Mutational analysis of an 85-residue minibinder against a polymer-forming cytoskeletal protein

The target was the polymer-forming cytoskeletal protein of an Acidobacteriota bacterium, possibly a single domain of it.

Target sequence: MIGGRKGGGTLNGFLDRGARFEGTLTFEDTFRIDGVLKGKVVTKNELIIGDGAAIDAEIHVGRLSVSGNVRGVIYARERVEVHAGARLQAEIHTPSLLVEDGAVIQGPVETGPQVGRAPGTASDPAIPAISVSPAPKKS
Starting binder sequence: GLELSDNFSEEDRRAAERFAELLRREFGEDLEIEMSPEPLEDGTNFEIRIRRKSEPEGESLFLFNREPGETAEEMFERFLRNLRR

Backbone model:
Amino acid sequence: MIGGRKGGGTLNGFLDRGARFEGTLTFEDTFRIDGVLKGKVVTKNELIIGDGAAIDAEIHVGRLSVSGNVRGVIYARERVEVHAGARLQAEIHTPSLLVEDGAVIQGPVETGPQVGRAPGTASDPAIPAISVSPAPKKS
Amino acid sequence: GLELSDNFSEEDRRAAERFAELLRREFGEDLEIEMSPEPLEDGTNFEIRIRRKSEPEGESLFLFNREPGETAEEMFERFLRNLRR
Repeated sequence: MIGGRKGGGTLNGFLDRGARFEGTLTFEDTFRIDGVLKGKVVTKNELIIGDGAAIDAEIHVGRLSVSGNVRGVIYARERVEVHAGARLQAEIHTPSLLVEDGAVIQGPVETGPQVGRAPGTASDPAIPAISVSPAPKKS
Repeated sequence: GLELSDNFSEEDRRAAERFAELLRREFGEDLEIEMSPEPLEDGTNFEIRIRRKSEPEGESLFLFNREPGETAEEMFERFLRNLRR
């Protein structure tokens, strides 16, 4: 549910072109990366990887939109969109994948109604030991 | 409010204050802004956190970098252009 009074437009976070980040990036709303990120991204929501961005990461998101360069592994619980000009050298797990003409994907792709989360709770370092697997996704 | 980390120069503090006023004129007077430069490689990597007093749970995070030779004012102007995209 989106609510609240705004004094102006919505302020979504971003990693600007020319900026570099190494580590784990966690956020709640939409986040845009136009720079360089290495490490891990975790959100239930949307990540936008802009033209010119270079990402080397383990990505756990709700939705992913890619126009730049990505290496690593992608778990998107809802959808991945790969736009023209994007280059992915990555393992992709998602129930829904859209690929525009001119996009490049080099790596394994797994799709299906319950795809898009990392294997097992024991292999997810961000989840507490008492966590349980989420219910199957709906579209 | 505007919160600046201890490692801002006096000139950069003035640029940040002017920038905070520009943000408030465009996005509302209820913004609370925190800025921390964190040096990385060949430039300064800045962390900015912005939230509204009316929506304390809705904090936004911004990571950007001052390019070589760029003044703080030029960097903040580039930040504003990115914010409007």

Structures and outcomes alike were computed, not measured: what follows is what a structure prediction model expects, and real binding may differ.

The site on the target centred on the stretch from T10 to F21, with F31, R32, D34, I130 and V132 close by. It combined a greasy part (L11, F14, L15, F21), an acidic residue (D16) and basic ones (R17, R20, R32). In the starting pose, strand 4 of the binder lay along this stretch: the backbones of its L61 and L63 hydrogen-bonded with those of the target's F14 and D16, while its F62 covered L11 to F14. Helix 2 of the binder added F79, N82 and L83 around F14, and R78 in a salt bridge with D16. Strand 3 supplied N45, I50 and R52, and helix 1 supplied F27. Each candidate below was compared with the incumbent, the best design up to that point.

1. The first candidate carried I50Y + R52T, both on strand 3, and was computed to be unfavorable. In the incumbent, the starting design, I50 rested against the target's L11, and the side chain of R52 hydrogen-bonded to the backbone of G9. Neither new residue was placed reliably at the interface. Threonine is much shorter than arginine, so the link to G9 may have been out of reach, but the pair was not separated and neither mutation can be blamed alone. The starting design remained the incumbent.

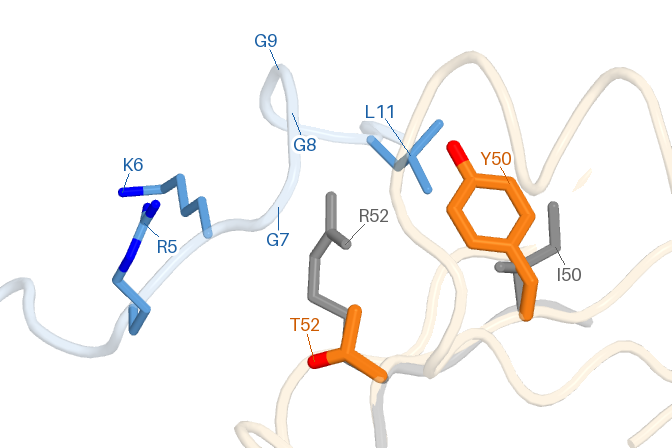
Close-up of I50Y + R52T laid onto the earlier design's pose, with the old side chains in gray, the new ones in orange and target residues, including G9 and L11, in blue. Each close-up shows one of several predicted models, with close polar atoms joined by dashes; the text goes by what most predictions agree on, which may be fewer bonds.

2. Next came L61F + F62Y, neighbors on strand 4, computed to be roughly neutral. L61 had met F14 through its backbone; F61 kept that pairing, added one with N12, and set its ring against the target's F31, I130 and V132. Y62 still touched G13 and F14 but left L11 and N12. The binder also shifted, and the hydrogen bonds from R52 to G9 and from S60 to L11 were lost. New greasy contact may therefore have been offset by lost polar contact. Neither mutation was kept.

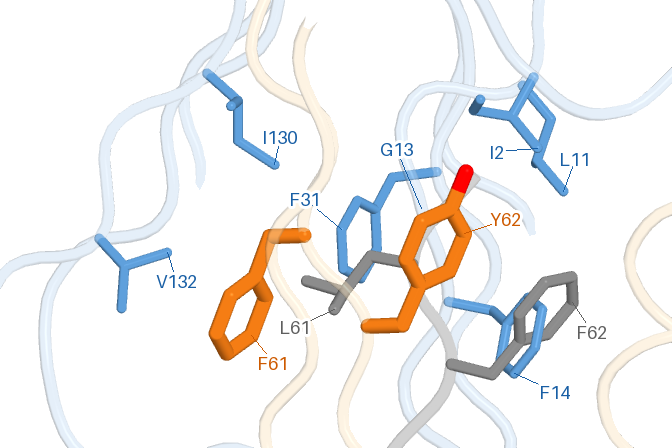
Close-up of L61F + F62Y, with target residues including L11, F14, F31 and I130.

3. N45Q, on strand 3, was computed to make almost no difference. The side chain of N45 hydrogen-bonded to the backbone of the target's R20, and Q45 did the same while also touching A19. Elsewhere, N65 lost its hydrogen bond to the backbone of G18. Glutamine carries the same amide group as asparagine on a slightly longer chain, which probably explains why the main contact survived. The incumbent kept N45.

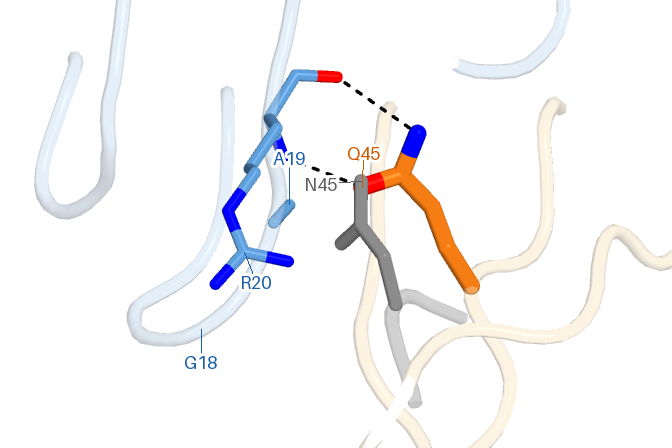
Close-up of N45Q, with target residues G18, A19 and R20.

4. L83Y, near the end of helix 2, was computed to be favorable, and Y83 was carried forward. L83 had made only greasy contact, with the target's L11 and F14. Y83 stayed against F14, and its side chain gained a hydrogen bond to the backbone of N12; the residue's own backbone also bonded to R32. Tyrosine joins an aromatic ring to a polar hydroxyl, so it could plausibly serve both the greasy and the polar surroundings here. The gain came despite the loss of N65's hydrogen bond to G18.

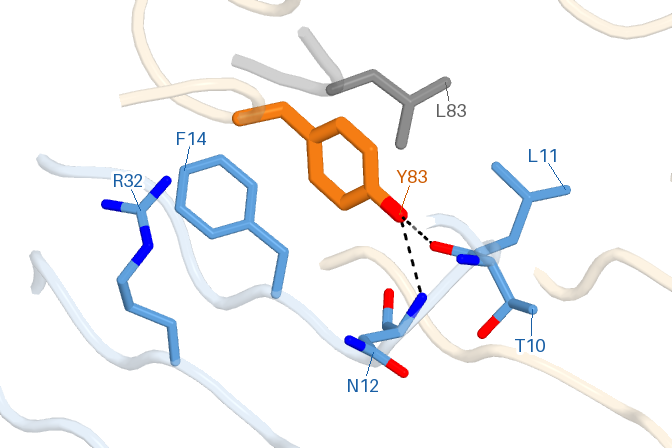
Close-up of L83Y, with target residues including L11, N12, F14 and R32.

5. In the following candidate N82W, one helix position earlier, was computed to be strongly unfavorable. N82 was a busy residue: it touched the target's F14 and D16, hydrogen-bonded to D16, and bonded to R32 through its backbone. W82 could not be placed with any confidence. Tryptophan is far bulkier than asparagine and lacks its amide, so it probably could not take over the compact polar contact with D16. N82 stayed.

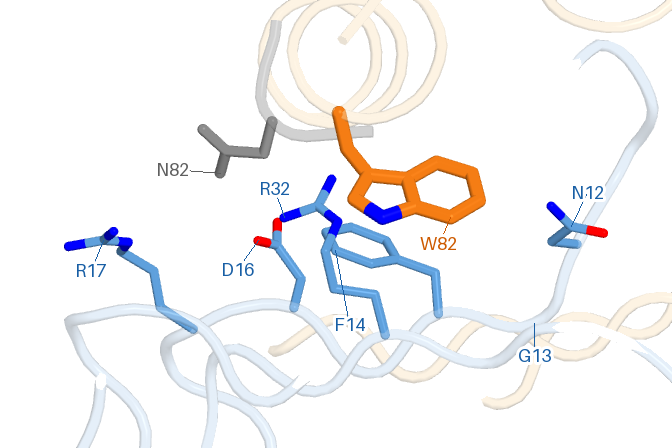
Close-up of N82W laid onto the earlier design's pose, with target residues including F14, D16 and R32.

6. L40R + F64M, on strands 2 and 4, was computed to be strongly favorable, and both mutations entered the incumbent. L40 had made only marginal contact with the target's G18 and R20, whereas R40 lay against R20, although two positive charges so close together would normally repel. F64 had rested on D16; M64 touched D16 and A19 only lightly, while F79 gained contact with D16. These contacts do not account for so large a gain, and the two mutations were never tested apart.

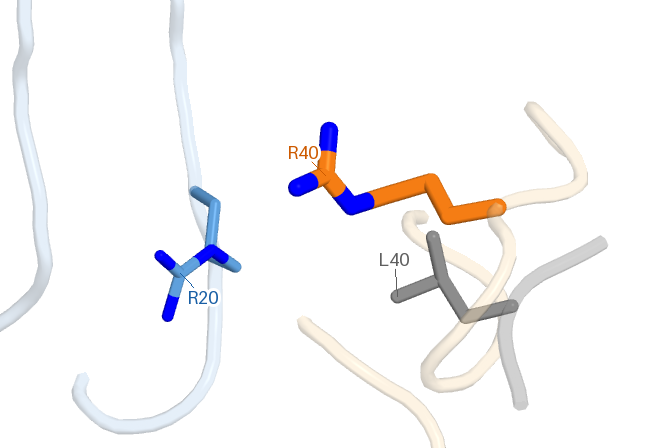
Close-up of L40R, with the old binder laid onto the new pose and target residue R20.

7. R40E + F62D then proved strongly unfavorable by computation. R40 had lain against the target's R20, and F62 against L11; neither replacement held a dependable position. A negative charge at 40 ought to suit R20, so the more likely culprit is D62, which would put a charged group where an aromatic ring had covered a greasy residue. As the two mutations came together, that remains a suspicion. Both were dropped.

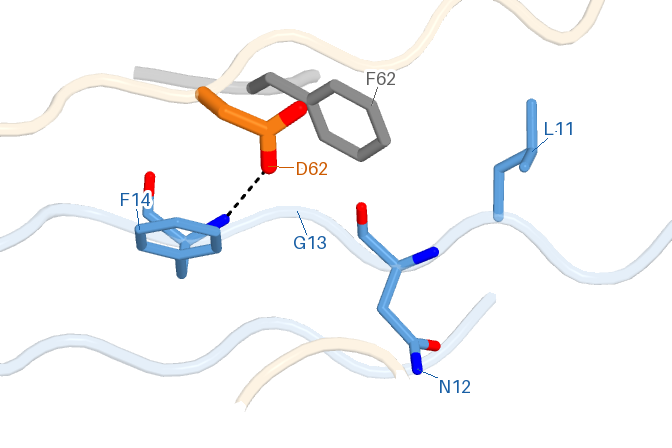
Close-up of F62D, with target residues L11, N12, G13 and F14.

8. Y83H, which revisited the end of helix 2, was computed to be strongly unfavorable. Y83 had hydrogen-bonded to the backbone of the target's N12 and rested on F14, and H83 had no trustworthy placement there. Histidine is aromatic too, but it is smaller and more polar than tyrosine, and it offers less greasy surface than either tyrosine or the original leucine. That may be why it failed beside F14. Y83 was retained.

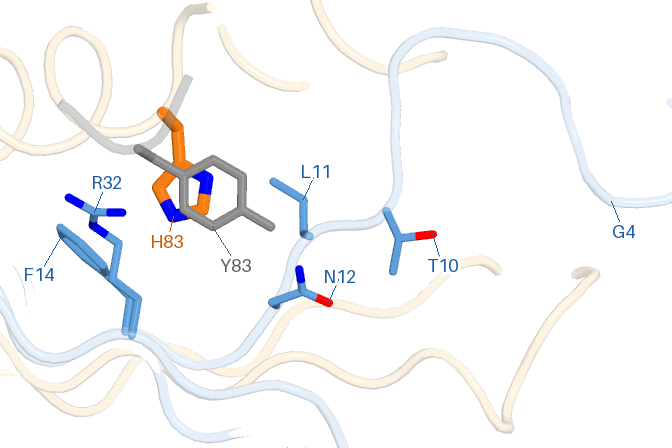
Close-up of Y83H, with target residues including L11, N12, F14 and R32.

9. With F62H + R78M, on strand 4 and helix 2, the outcome was again computed to be strongly unfavorable. F62 had covered the target's L11, and R78 had formed a salt bridge with D16. The model settled on no clear position for H62 or M78. Methionine has no charge, so it cannot replace the salt bridge, and histidine is a more polar ring than phenylalanine. Either change could have done the damage, and the pair does not show which. The incumbent was unchanged.

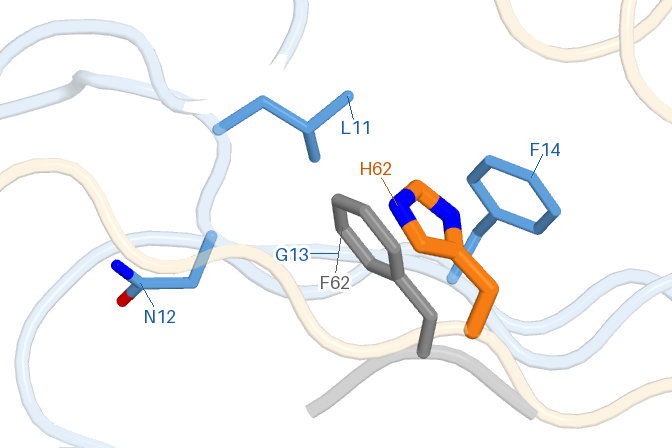
Close-up of F62H, with target residues L11, N12, G13 and F14.

10. F62K, made alone on strand 4, was computed to be strongly unfavorable, so here the effect belongs to position 62 itself. The ring of F62 had rested on the target's L11; K62 found no convincing place. Lysine is long enough to reach, but its charged end is poorly matched to a greasy neighbor, which is the likeliest reason for the loss. F62 was kept.

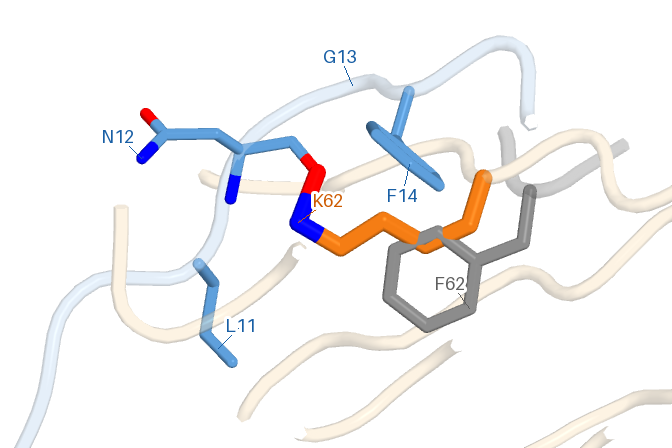
Close-up of F62K, with target residues L11, N12, G13 and F14.

11. F79I, on helix 2, was likewise computed to be strongly unfavorable. F79 had touched both F14 and D16 of the target, whereas I79 held no steady contact with it. The binder shifted: M64 moved onto F14 and D16, but F27 and I50 left L11, and N45 left A19. Isoleucine is greasy but smaller than phenylalanine and has no ring, so it may have been unable to fill the same space. F79 remained in the incumbent.

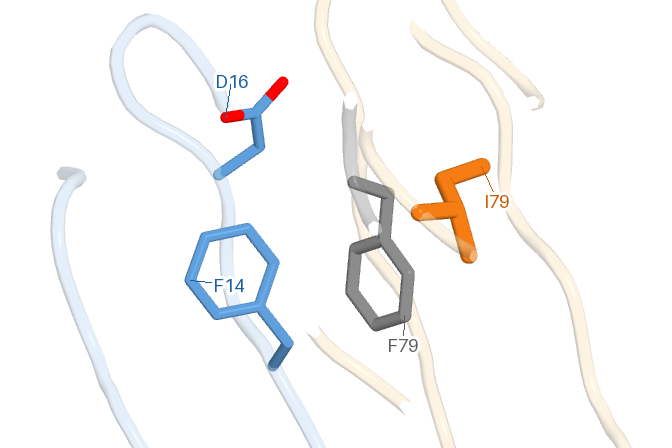
Close-up of F79I, with target residues F14 and D16.

12. S60K, at the start of strand 4, was computed to be favorable and was carried forward. Serine and lysine both hydrogen-bonded through their side chains to the backbone of the target's L11, but S60 had also touched L11, while K60 touched N12. The pose shifted: R40 gained a hydrogen bond to the backbone of G18, L61 a backbone pairing with N12, and F62 a contact with G13. In exchange, F27 and I50 left L11, and R52 lost its bond to G9. Lysine's greater length may have helped it to reach N12.

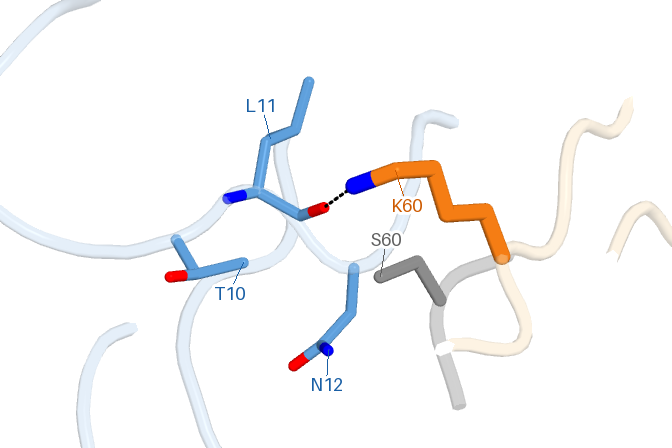
Close-up of S60K, with target residues T10, L11 and N12.

13. For R40Y + N82R, on strand 2 and helix 2, the computed effect was close to nil. Y40 still touched the target's R20 but lost the hydrogen bond to G18. R82 kept contact with F14 and D16 and exchanged the hydrogen bond to D16 for a salt bridge, though it also came near the like-charged R17. Opposite charge may thus have made up for the lost amide at position 82, but the pairing with R40Y leaves this open. Neither mutation was adopted.

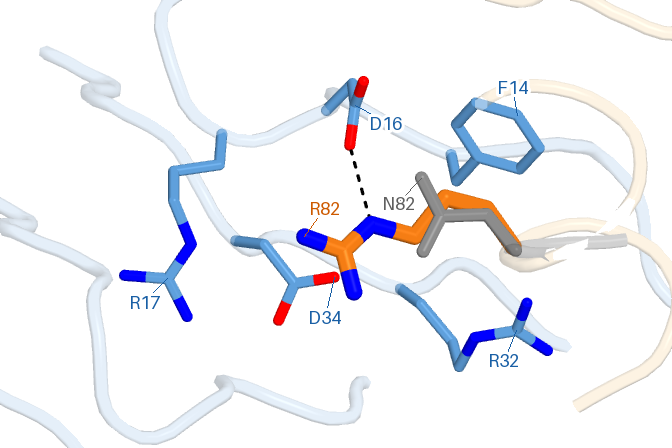
Close-up of N82R, with target residues including F14, D16, R17 and R32.

14. N82Q, tested by itself, was computed to be strongly unfavorable. Q82 still touched the target's F14, but the hydrogen bond that N82 had made to D16 was gone. Three contacts elsewhere vanished as well: R40 with G18, K60 with L11, and the salt bridge between the binder's R85 and D34. Glutamine has the same amide as asparagine on a longer chain, so the extra length probably spoiled the fit with D16. N82 was retained.

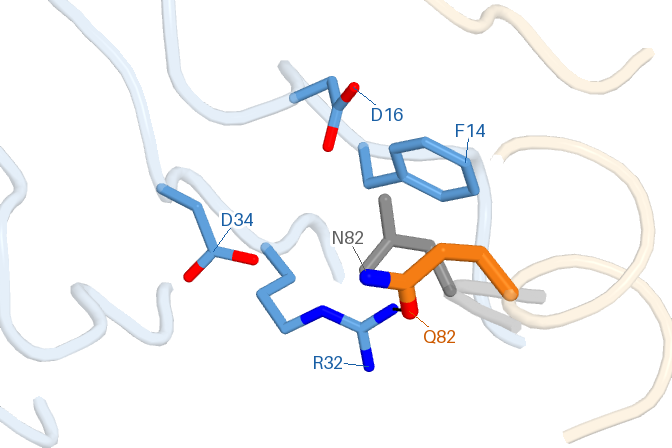
Close-up of N82Q, with target residues F14, D16, R32 and D34.

15. K60A, back on strand 4, was computed to be unfavorable. K60 had hydrogen-bonded to the backbone of the target's L11 and touched N12; A60 merely touched L11. The pose shifted, returning F27 and I50 to L11 and F79 to D16, but L61 lost its pairing with N12, and F62 lost G13 and F14. Alanine's side chain cannot form a hydrogen bond, whereas those of serine and lysine both did so here, and this is a likely part of the reason. K60 stayed.

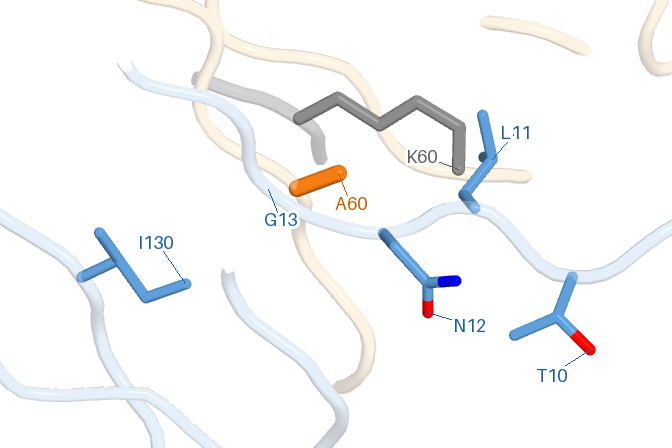
Close-up of K60A, with target residues including L11, N12, G13 and I130.

16. F62N, also on strand 4, was computed to be strongly unfavorable. F62 now rested on the target's G13 and F14, and N62 could not be positioned with confidence. Asparagine is small and polar, so it would be expected to lose most of the ring's greasy contact with F14. The incumbent kept F62.

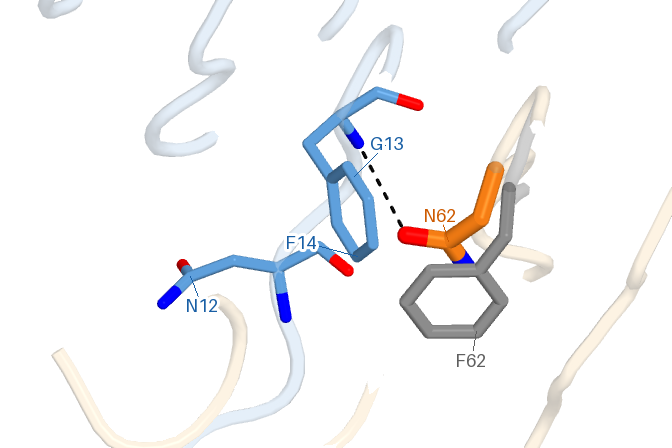
Close-up of F62N, with target residues N12, G13 and F14.

17. L61Q + F79L, on strand 4 and helix 2, was computed to be strongly unfavorable. L61 had paired through its backbone with the target's N12 and F14 and set its side chain against F31 and I130, while F79 had rested on F14. Both replacements lacked a reliable pose. Glutamine puts a polar group among greasy residues, and leucine lacks the ring of phenylalanine; the two effects cannot be divided. Neither was adopted.

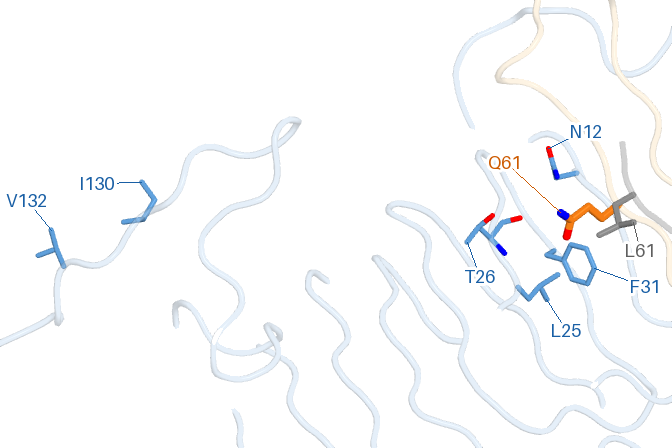
Close-up of L61Q, with target residues including N12, F31, I130 and V132.

The best design was therefore the incumbent from the twelfth candidate, which carried L83Y, L40R, F64M and S60K. It was computed to be strongly favorable relative to the starting design, with a confidently predicted interface.

Final binder sequence: GLELSDNFSEEDRRAAERFAELLRREFGEDLEIEMSPEPREDGTNFEIRIRRKSEPEGEKLFLMNREPGETAEEMFERFLRNYRR

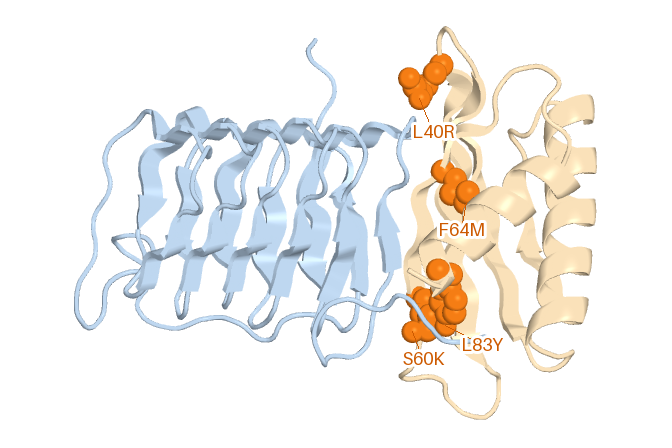
The whole final complex, with the target in pale blue, the binder in pale orange and the side chains that differ from the start shown as orange spheres.

What the predictions favor for this target is a binder strand laid along L11 to D16, with a helix closing over F14. On the strand, position 62 called for an aromatic residue: phenylalanine served throughout, tyrosine was tolerated alongside L61F, and lysine and asparagine each failed alone. Position 61 seemed to need a greasy side chain facing F31 and I130, although glutamine was tried there only together with F79L. Position 60 favored a side chain able to hydrogen-bond to the backbone of L11, with lysine ahead of serine and alanine worse than lysine.

On the helix, position 79 favored phenylalanine over isoleucine, and probably over leucine. Position 82 favored asparagine, whose compact amide suited D16; tryptophan and glutamine failed, while arginine held level only in company with R40Y. Position 83 favored tyrosine over leucine and, by a wide margin, over histidine, though its contacts were not among those predicted in the final pose. R78 kept its salt bridge with D16 throughout the successful designs, but its value was never isolated.

At the edge of the site, R40 and M64 arrived together with a large predicted gain that their contacts do not explain, so they are better kept as a pair than credited singly. Position 45 accepted either amide residue against R20. The clearest thing to avoid is a polar or charged side chain in place of the ring at 62; the next is a change at 82 that gives up the contact with D16.